The surface this nanobody covers is a stretch of β-sheet bordered by helices and loops, where nonpolar and aromatic side chains lie beside several charged ones. It belongs to a DUF4440 domain-containing protein from Bacillales. All structures and outcomes here are computed predictions, plausible but untested by measurement.

Target sequence: MTFHFNEAVNDVEDKQLEEHILLLEKQVMEYDYQKLSSLLAEDFREFGNSGTKYTKQDQLDSVINKNSPKHNNRFSVTEFKVNMLSPDVVLATYKTLRERDLKQSLRSSIWQNNGERWQMTFHQGTPTS

Starting nanobody: QVQLVESGGGLVQAGGSLRLSCAASGFTLSIENIHWYRQAPGKEREWVAAILSYGDTPHYADSVKGRFTISRDNAKNTVYLQMNSLKPEDTAVYYCNVLREDGILQPYDYWGQGTQVTVSA

Structure prediction before any mutation:
């Protein structure tokens, strides 16, 4: 039986990248202005369920709105998976459960490494039945 | 514009039945979790029932289990609350509610104006 050392190393690196991106996704959900400003790319876009497009500034504005219900929007994340589309571009896909009312959504994000850090360039959620 | 409109309230004797409707416009009701709340005079608004988008799964407060049934008609974009074996303590204004999520950082509540249910002894 031949040991495939390179496959075992790649599995560890893939799991480490996946855990890192998952941490960043959870930080986007924390309603923290400084983290969000660092984590979103300047050309960030999100497509909302209504068909509305959201920019980085839209997300930052929503965080500084004192009426935002930060503590009421906790999410549980499951089925988190990362696919490398290129050495510097990652597709993240996962499921969220919104704990307040048990709403489930499938989500996708594109993350890009700019040479210094990973930033989210795109997000879209799709509610499930 | 997103709108929820309740109807079907009225005056009924104890032991009677009513069917409430919540008609939605401006969004697709089938992909949202829909809640019924009620508020009696001088009391806080209390949760009554919900129907989740996943599997059309109903949930009920203990005080109404076995008496109330929530259902959804996606073709009419409407949620119903069938209320049987009504008691005077069910007297309240009944509200339909959805917590929408348009984007991951863009959640917000919508409420209807409510419909009055009065159960006489």
């Amino acid at each position: 039986m031949t040991f495939h050392f390179n496959e075992a190393v790649n599995d560890v690196e893939d799991k480490q990248l996946e855990e890192h991106i998952l941490l960043l996704e959870k930080q986007v959900m924390e309603y923290d202005y400084q983290k969000l400003s660092s984590l979103l790319a300047e050309d960030f876009r999100e497509f909302g369920n209504s068909g509305t497009k959201y920019t980085k500034q839209d997300q930052l504005d929503s965080v500084i709105n004192k009426n935002s219900p930060k503590h009421n929007n906790r999410f549980s994340v499951t089925e988190f998976k990362v696919n490398m589309l290129s050495p510097d571009v990652v597709l993240a896909t996962y499921k969220t459960l919104r704990e307040r009312d048990l709403k489930q959504s499938l989500r996708s994000s594109i993350w890009q490494n700019n040479g210094e850090r990973w930033q989210m360039t795109f997000h879209q959620g799709t509610p499930t039945s | 514009q997103v709108q929820l409109v309740e109807s079907g309230g009225g005056l009924v004797q104890a032991g009677g039945s009513l069917r409430l409707s919540c008609a939605a416009s401006g969004f697709t009701l089938s992909i949202e979790n829909i809640h019924w709340y009620r508020q009696a005079p001088g009391k806080e608004r209390e949760w009554v029932a919900a129907i989740l988008s996943y599997g059309d799964t109903p949930h009920y407060a203990d005080s109404v289990k076995g008496r109330f049934t929530i259902s959804r008609d996606n073709a009419k974009n409407t949620v119903y609350l069938q209320m049987n074996s009504l008691k005077p303590e069910d007297t309240a204004v009944y509200y339909c509610n959805v917590l929408r999520e348009d984007g991951i950082l863009q959640p917000y509540d919508y409420w209807g104006q409510g419909t009055q249910v009065t159960v006489s002894a």

Numbering runs sequentially along each chain, not by an antibody scheme. At the start, CDR3 supplies most of the interface: binder Glu101 pairs with target Arg107, Asp102 hydrogen-bonds to the target's Asn49–Ser50 loop, and Ile104 and Leu105 rest against target Met29 and Leu36, respectively. Each variant is made from the best design so far, called the parent, and compared with it. Changes always refer to the binder.

If E101N is made in CDR3, binding is predicted to weaken. The parent's glutamate forms a salt bridge with target Arg107, lies against Phe75 and hydrogen-bonds through its backbone to Asn49. Asparagine is shorter and neutral, so losing the charge pair is a plausible cause, though the variant cannot be placed reliably on the target.

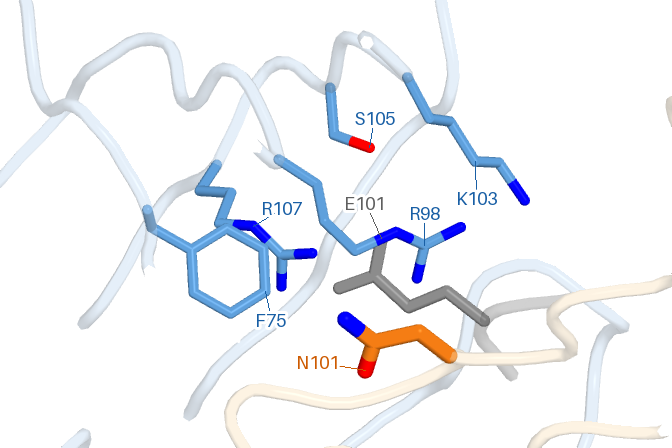
E101N near target Phe75, Arg98, Lys103 and Arg107, with the old side chain in gray, the new one in orange and target residues in blue. The close-ups each come from a single predicted structure, whose polar contacts are dashed; a bond that most other predictions lack is treated as absent in the text.

The predicted outcome of P58T with D102P is a loss of engagement. Binder Pro58, in CDR2, has no lasting target contact, whereas Asp102 hydrogen-bonds to target Asn49, Ser50 and Tyr54. Proline lacks both a carboxylate and a backbone NH, which makes D102P the likelier cause, but the changes come together and yield no dependable pose.

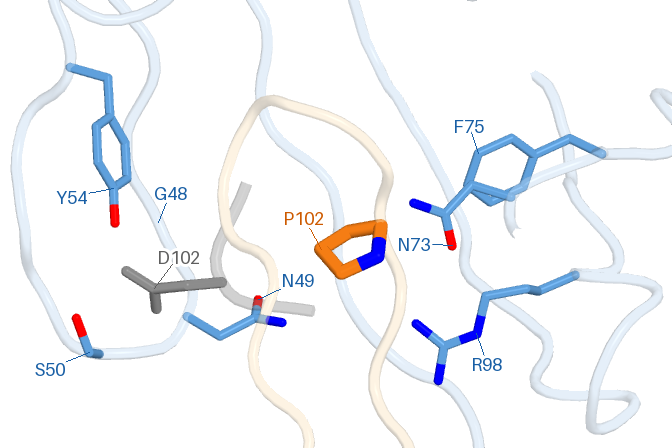
D102P laid onto the parent's pose, near target Gly48, Asn49, Ser50 and Tyr54.

The variant with E101L and I104L is expected to lose affinity. The first change removes the charge facing target Arg107; the second reshapes a side chain fitted against target Met29, Arg107 and His123. Either could hurt, and the modelled complex is too uncertain to show what the leucines do.

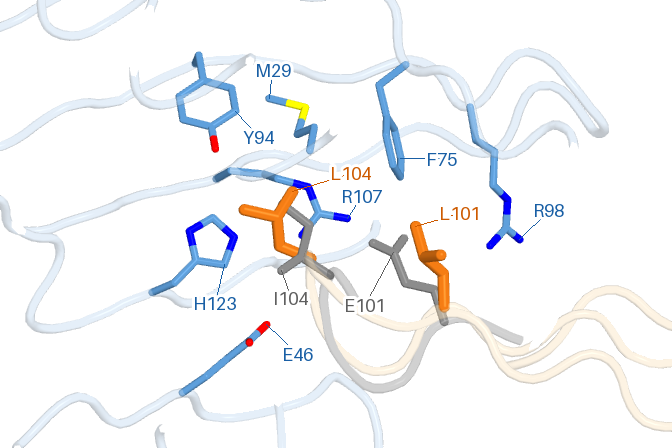
E101L and I104L among target Met29, Glu46, Phe75, Arg107 and His123.

If E101W is made, predicted binding is compromised. Tryptophan offers a broad ring near target Phe75 but cannot replace the salt bridge to Arg107, and no trustworthy arrangement emerges. With both a small polar residue and a large aromatic one falling short, the position probably needs its negative charge.

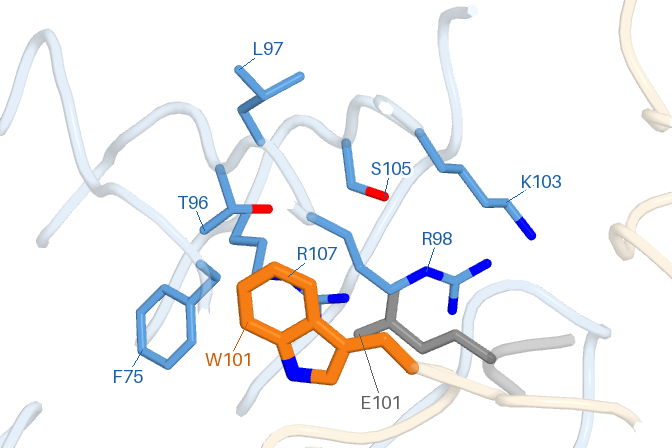
E101W beside target Phe75, Arg98, Lys103 and Arg107.

For D102P alone, the computed outcome is weaker engagement, so this change is harmful even without P58T. The variant's placement is again unresolved. The likely cost is the aspartate's hydrogen-bond network at the target's Asn49–Ser50 loop, perhaps compounded by proline's constraint on the CDR3 backbone.

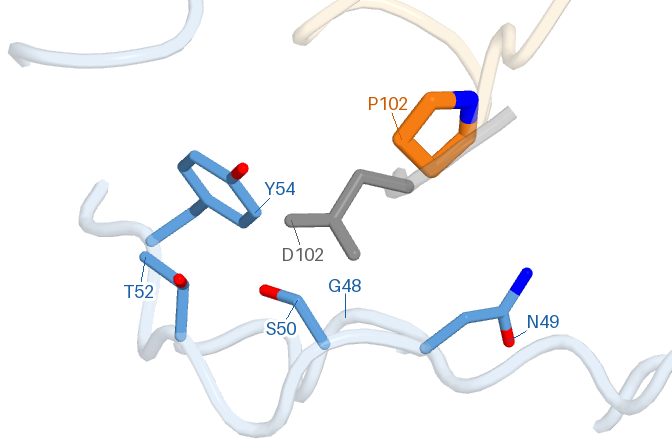
D102P superimposed on the parent's pose, with target Gly48, Asn49, Ser50, Thr52 and Tyr54.

The P107Y variant is predicted to gain a great deal of affinity. This CDR3 proline only grazes target Tyr31 and Asn73, while tyrosine settles against Pro69 and Phe75, ring surfaces that suit an aromatic partner. Nearby, binder Leu99 reaches target Pro69 and binder Gln106 gains a hydrogen bond to target Ser62. Fuller packing seems to outweigh the loss of the salt bridge from binder Asp109 to target Arg100. This variant becomes the parent.

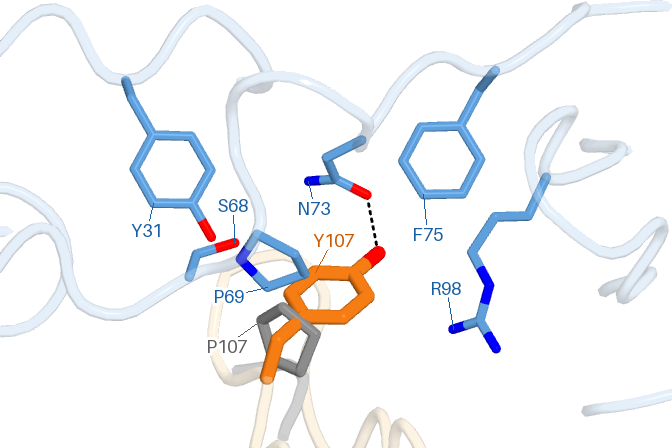
P107Y with target Tyr31, Pro69, Asn73 and Phe75.

If D102S and L105W are made together, binding is expected to suffer. Serine keeps only a faint touch on target Tyr54 and Ser62 in place of the aspartate's hydrogen bonds. Binder Leu105 sits against target Tyr31, Leu36 and Gln59, but tryptophan occupies another patch, around Val28, Met29, Phe75 and Tyr94, and the nanobody moves. The lost polar network and the added bulk could each contribute.

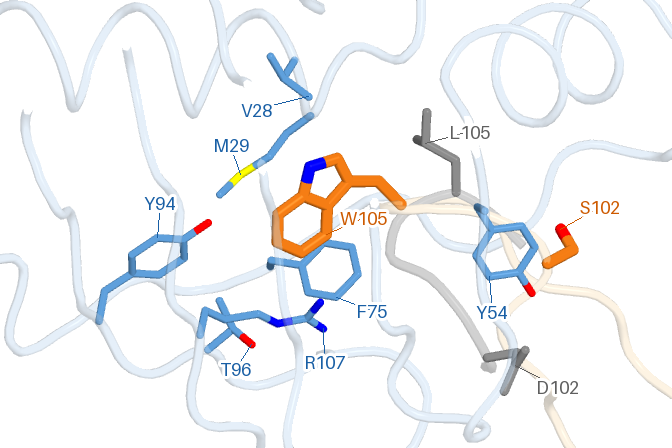
D102S and L105W with target Val28, Met29, Tyr54, Phe75 and Tyr94.

The modelled outcome of E32D with Y54I is improved engagement. In CDR1, the shorter aspartate gives up the salt bridge to target Lys103. In CDR2, isoleucine keeps the tyrosine's contact with target Ser129 and adds Pro127, a good nonpolar match. Binder Ile31 also meets target Ser50, and framework Tyr37 gains a hydrogen bond to target Arg100. Neither change can be credited alone, and both pass into the new parent.

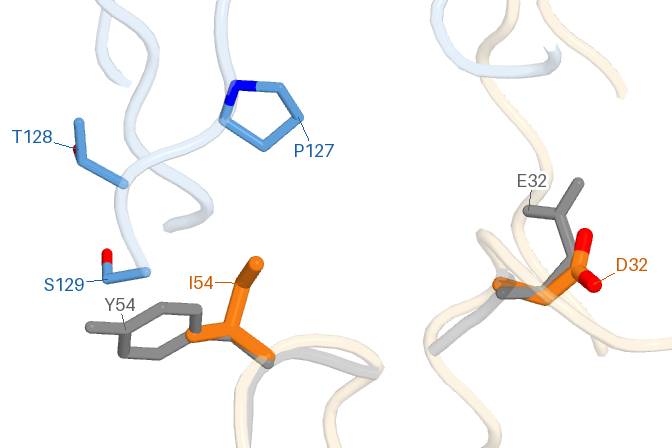
Y54I and E32D, with the old binder laid onto the new pose near target Pro127, Thr128 and Ser129.

The Q106K variant is predicted to lose affinity sharply. This CDR3 glutamine leans on target Tyr54 and hydrogen-bonds to Gln59 and Ser62. Lysine retains the Tyr54 and Ser62 contacts and reaches target Asp58, but drops the bond to Gln59, while binder Ile31 leaves target Asn49 and Ser50. The site may prefer an amide, which can accept hydrogen bonds as well as donate them.

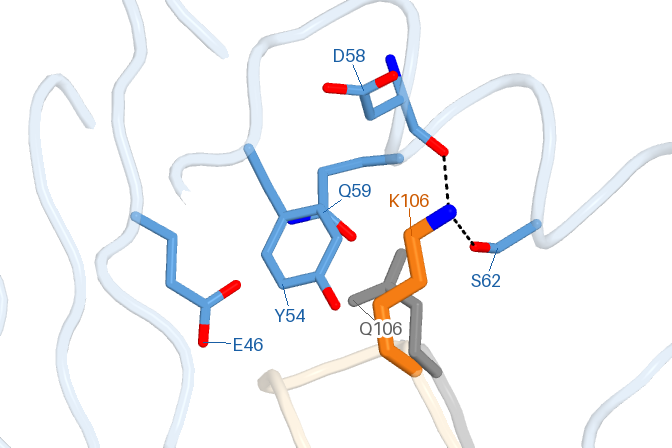
Q106K beside target Tyr54, Asp58, Gln59 and Ser62.

If I31R and L105Y are combined, modelled binding is severely compromised. In CDR1, arginine trades the isoleucine's fit against target Asn49 and Ser50 for a backbone hydrogen bond to Lys103. Tyrosine at 105, like tryptophan earlier, ends up among target Val28, Met29 and Phe75, here hydrogen-bonding to Glu25 and Tyr94. The displaced nanobody brings its Glu101 close to target Glu46, a probable repulsion that cannot be assigned to either change alone.

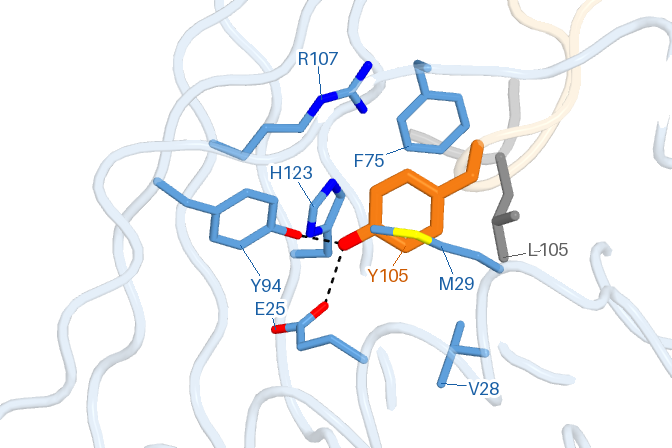
L105Y, with the old binder laid onto the new pose, among target Glu25, Val28, Met29, Phe75 and Tyr94.

The predicted outcome of I104L by itself is a loss. Leucine preserves the backbone hydrogen bond to target Glu46 and the contacts with Met29 and His123, but exchanges packing against Glu46 for Val28 and Met120. These local contacts do not clearly explain the result. The altered branching may nudge the wider interface, since binder Tyr37 loses its bond to target Arg100.

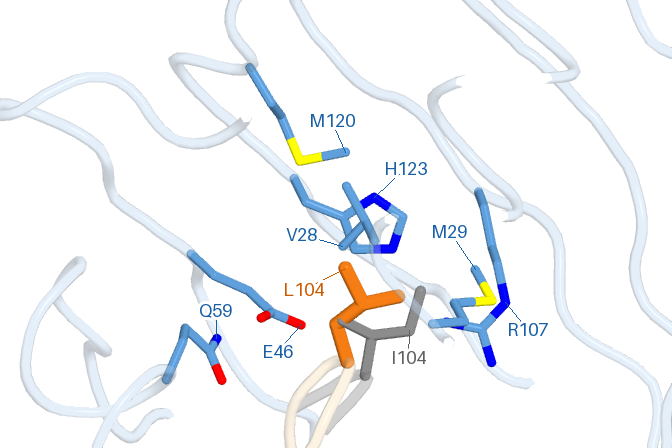
I104L among target Val28, Met29, Glu46, Met120 and His123.

The variant with N33W and G103A is expected to lose much affinity. In CDR1, Asn33 hydrogen-bonds to target Asp101, whereas tryptophan merely lies against Asp101 and Lys103. In CDR3, alanine presses on target Glu46 and Tyr54, which glycine only brushes. The missing hydrogen bond, reduced loop flexibility or both could be responsible.

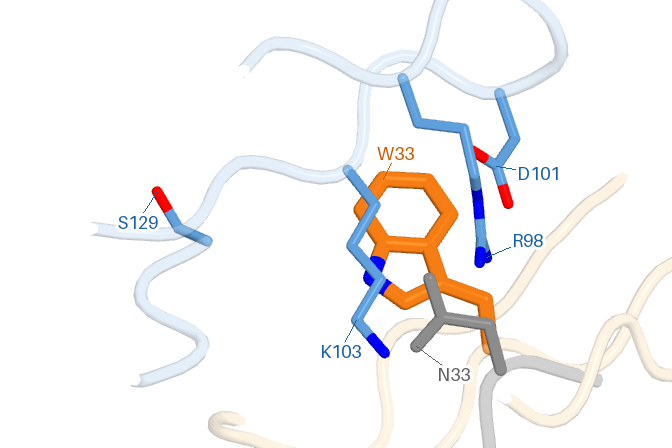
N33W near target Arg98, Asp101, Lys103 and Ser129.

If N33Y is made, binding is predicted to decline. Tyrosine reaches target Lys103 and hydrogen-bonds to the backbone of Ser129, but the asparagine's bond to target Asp101 disappears, as does that between binder Tyr37 and target Arg100. The new contacts apparently do not repay a looser hold on this target loop.

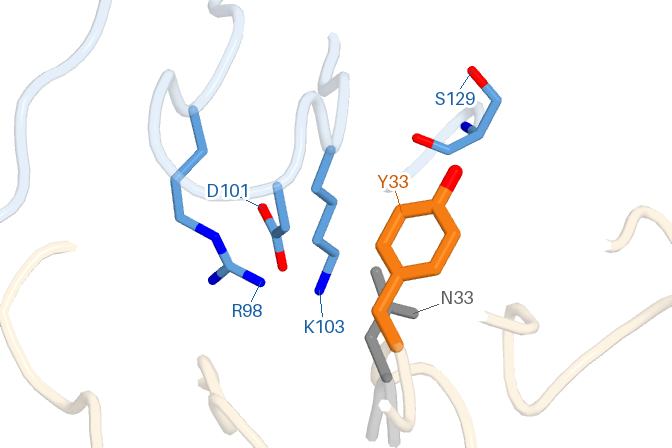
N33Y near target Arg98, Asp101, Lys103 and Ser129.

For I31Y, the computed outcome is a large loss of engagement. Like arginine, tyrosine leaves target Asn49 and Ser50 and makes only a backbone hydrogen bond to Lys103. Binder Asn33 and Tyr37 also lose their bonds to target Asp101 and Arg100, respectively. A compact nonpolar side chain probably seats this part of CDR1 better than a larger one.

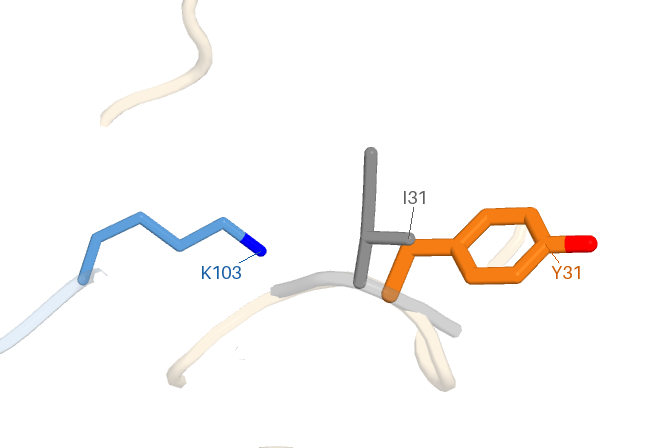
I31Y, with the old binder laid onto the new pose beside target Lys103.

The L52Y variant is expected to gain affinity. In the parent, this CDR2 leucine makes no persistent contact with the target. The longer tyrosine hydrogen-bonds to the backbone of target Asp101, and the benefit probably comes from adding that bond while leaving the other contacts in place. The change is carried into the parent.

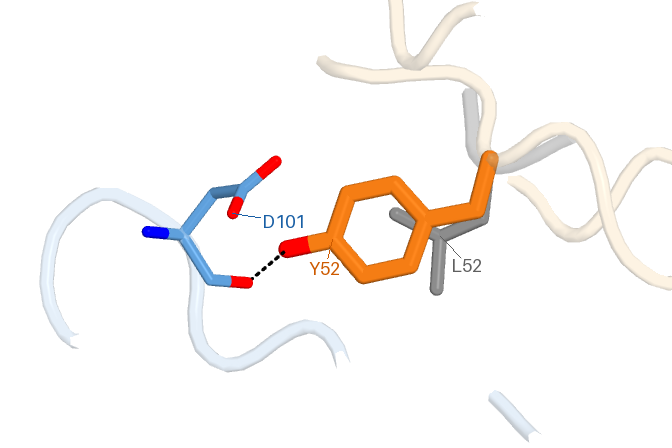
L52Y beside target Asp101.

If N33H is made, predicted binding is impaired. Histidine touches target Asp101 and Lys103 and bonds to the backbone of Ser129, but lacks the asparagine's hydrogen bond to Asp101. Target Lys103 also switches its salt bridge from binder Glu101 to Asp32. Every ring tried at position 33 forfeits the same hydrogen bond, which suggests that the small amide has the better geometry. The parent stays.

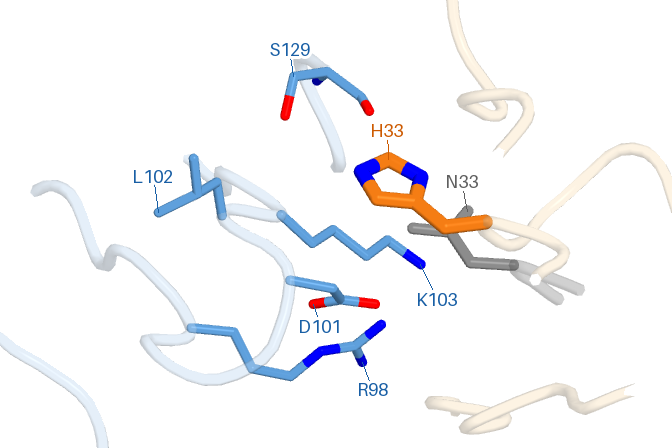
N33H with target Arg98, Asp101, Leu102, Lys103 and Ser129.

The best design overall carries E32D, L52Y, Y54I and P107Y, and is predicted to bind far better than the start, with a confidently modelled interface.

Final sequence: QVQLVESGGGLVQAGGSLRLSCAASGFTLSIDNIHWYRQAPGKEREWVAAIYSIGDTPHYADSVKGRFTISRDNAKNTVYLQMNSLKPEDTAVYYCNVLREDGILQYYDYWGQGTQVTVSA

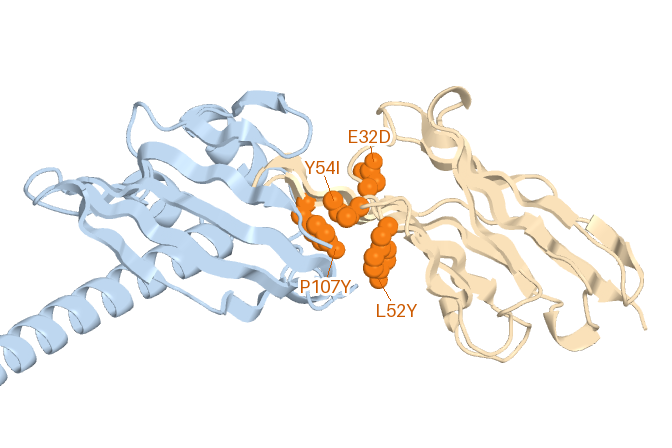
The whole final complex, with the target in pale blue, the binder in pale orange and side chains that differ from the start as orange spheres.

Against this target, the predictions favor an interface carried by CDR3. Binder Glu101 supplies negative charge to target Arg98, Lys103 and Arg107, and binder Asp102 holds the target's Asn49–Ser50 loop through hydrogen bonds. The stretch that follows does best with aliphatic Ile104 and Leu105, an amide at 106 for target Gln59 and Ser62, and a tyrosine at 107 against target Pro69. Around this core, the models favor a compact Ile31, a small polar Asn33 and a Tyr52 long enough to reach target Asp101. Binder Ile54 suits target Pro127, though its benefit is seen only together with Asp32.

The predictions argue against removing the acids at binder positions 101 and 102, swapping Ile104 for leucine, placing lysine at 106, or enlarging residues 31 and 33. Aromatics at 105, tried only alongside other changes, also look unfavorable and coincide with a displaced nanobody. Added bulk fares best where the original side chain makes little contact with the target, and poorly where it replaces an established hydrogen bond or salt bridge.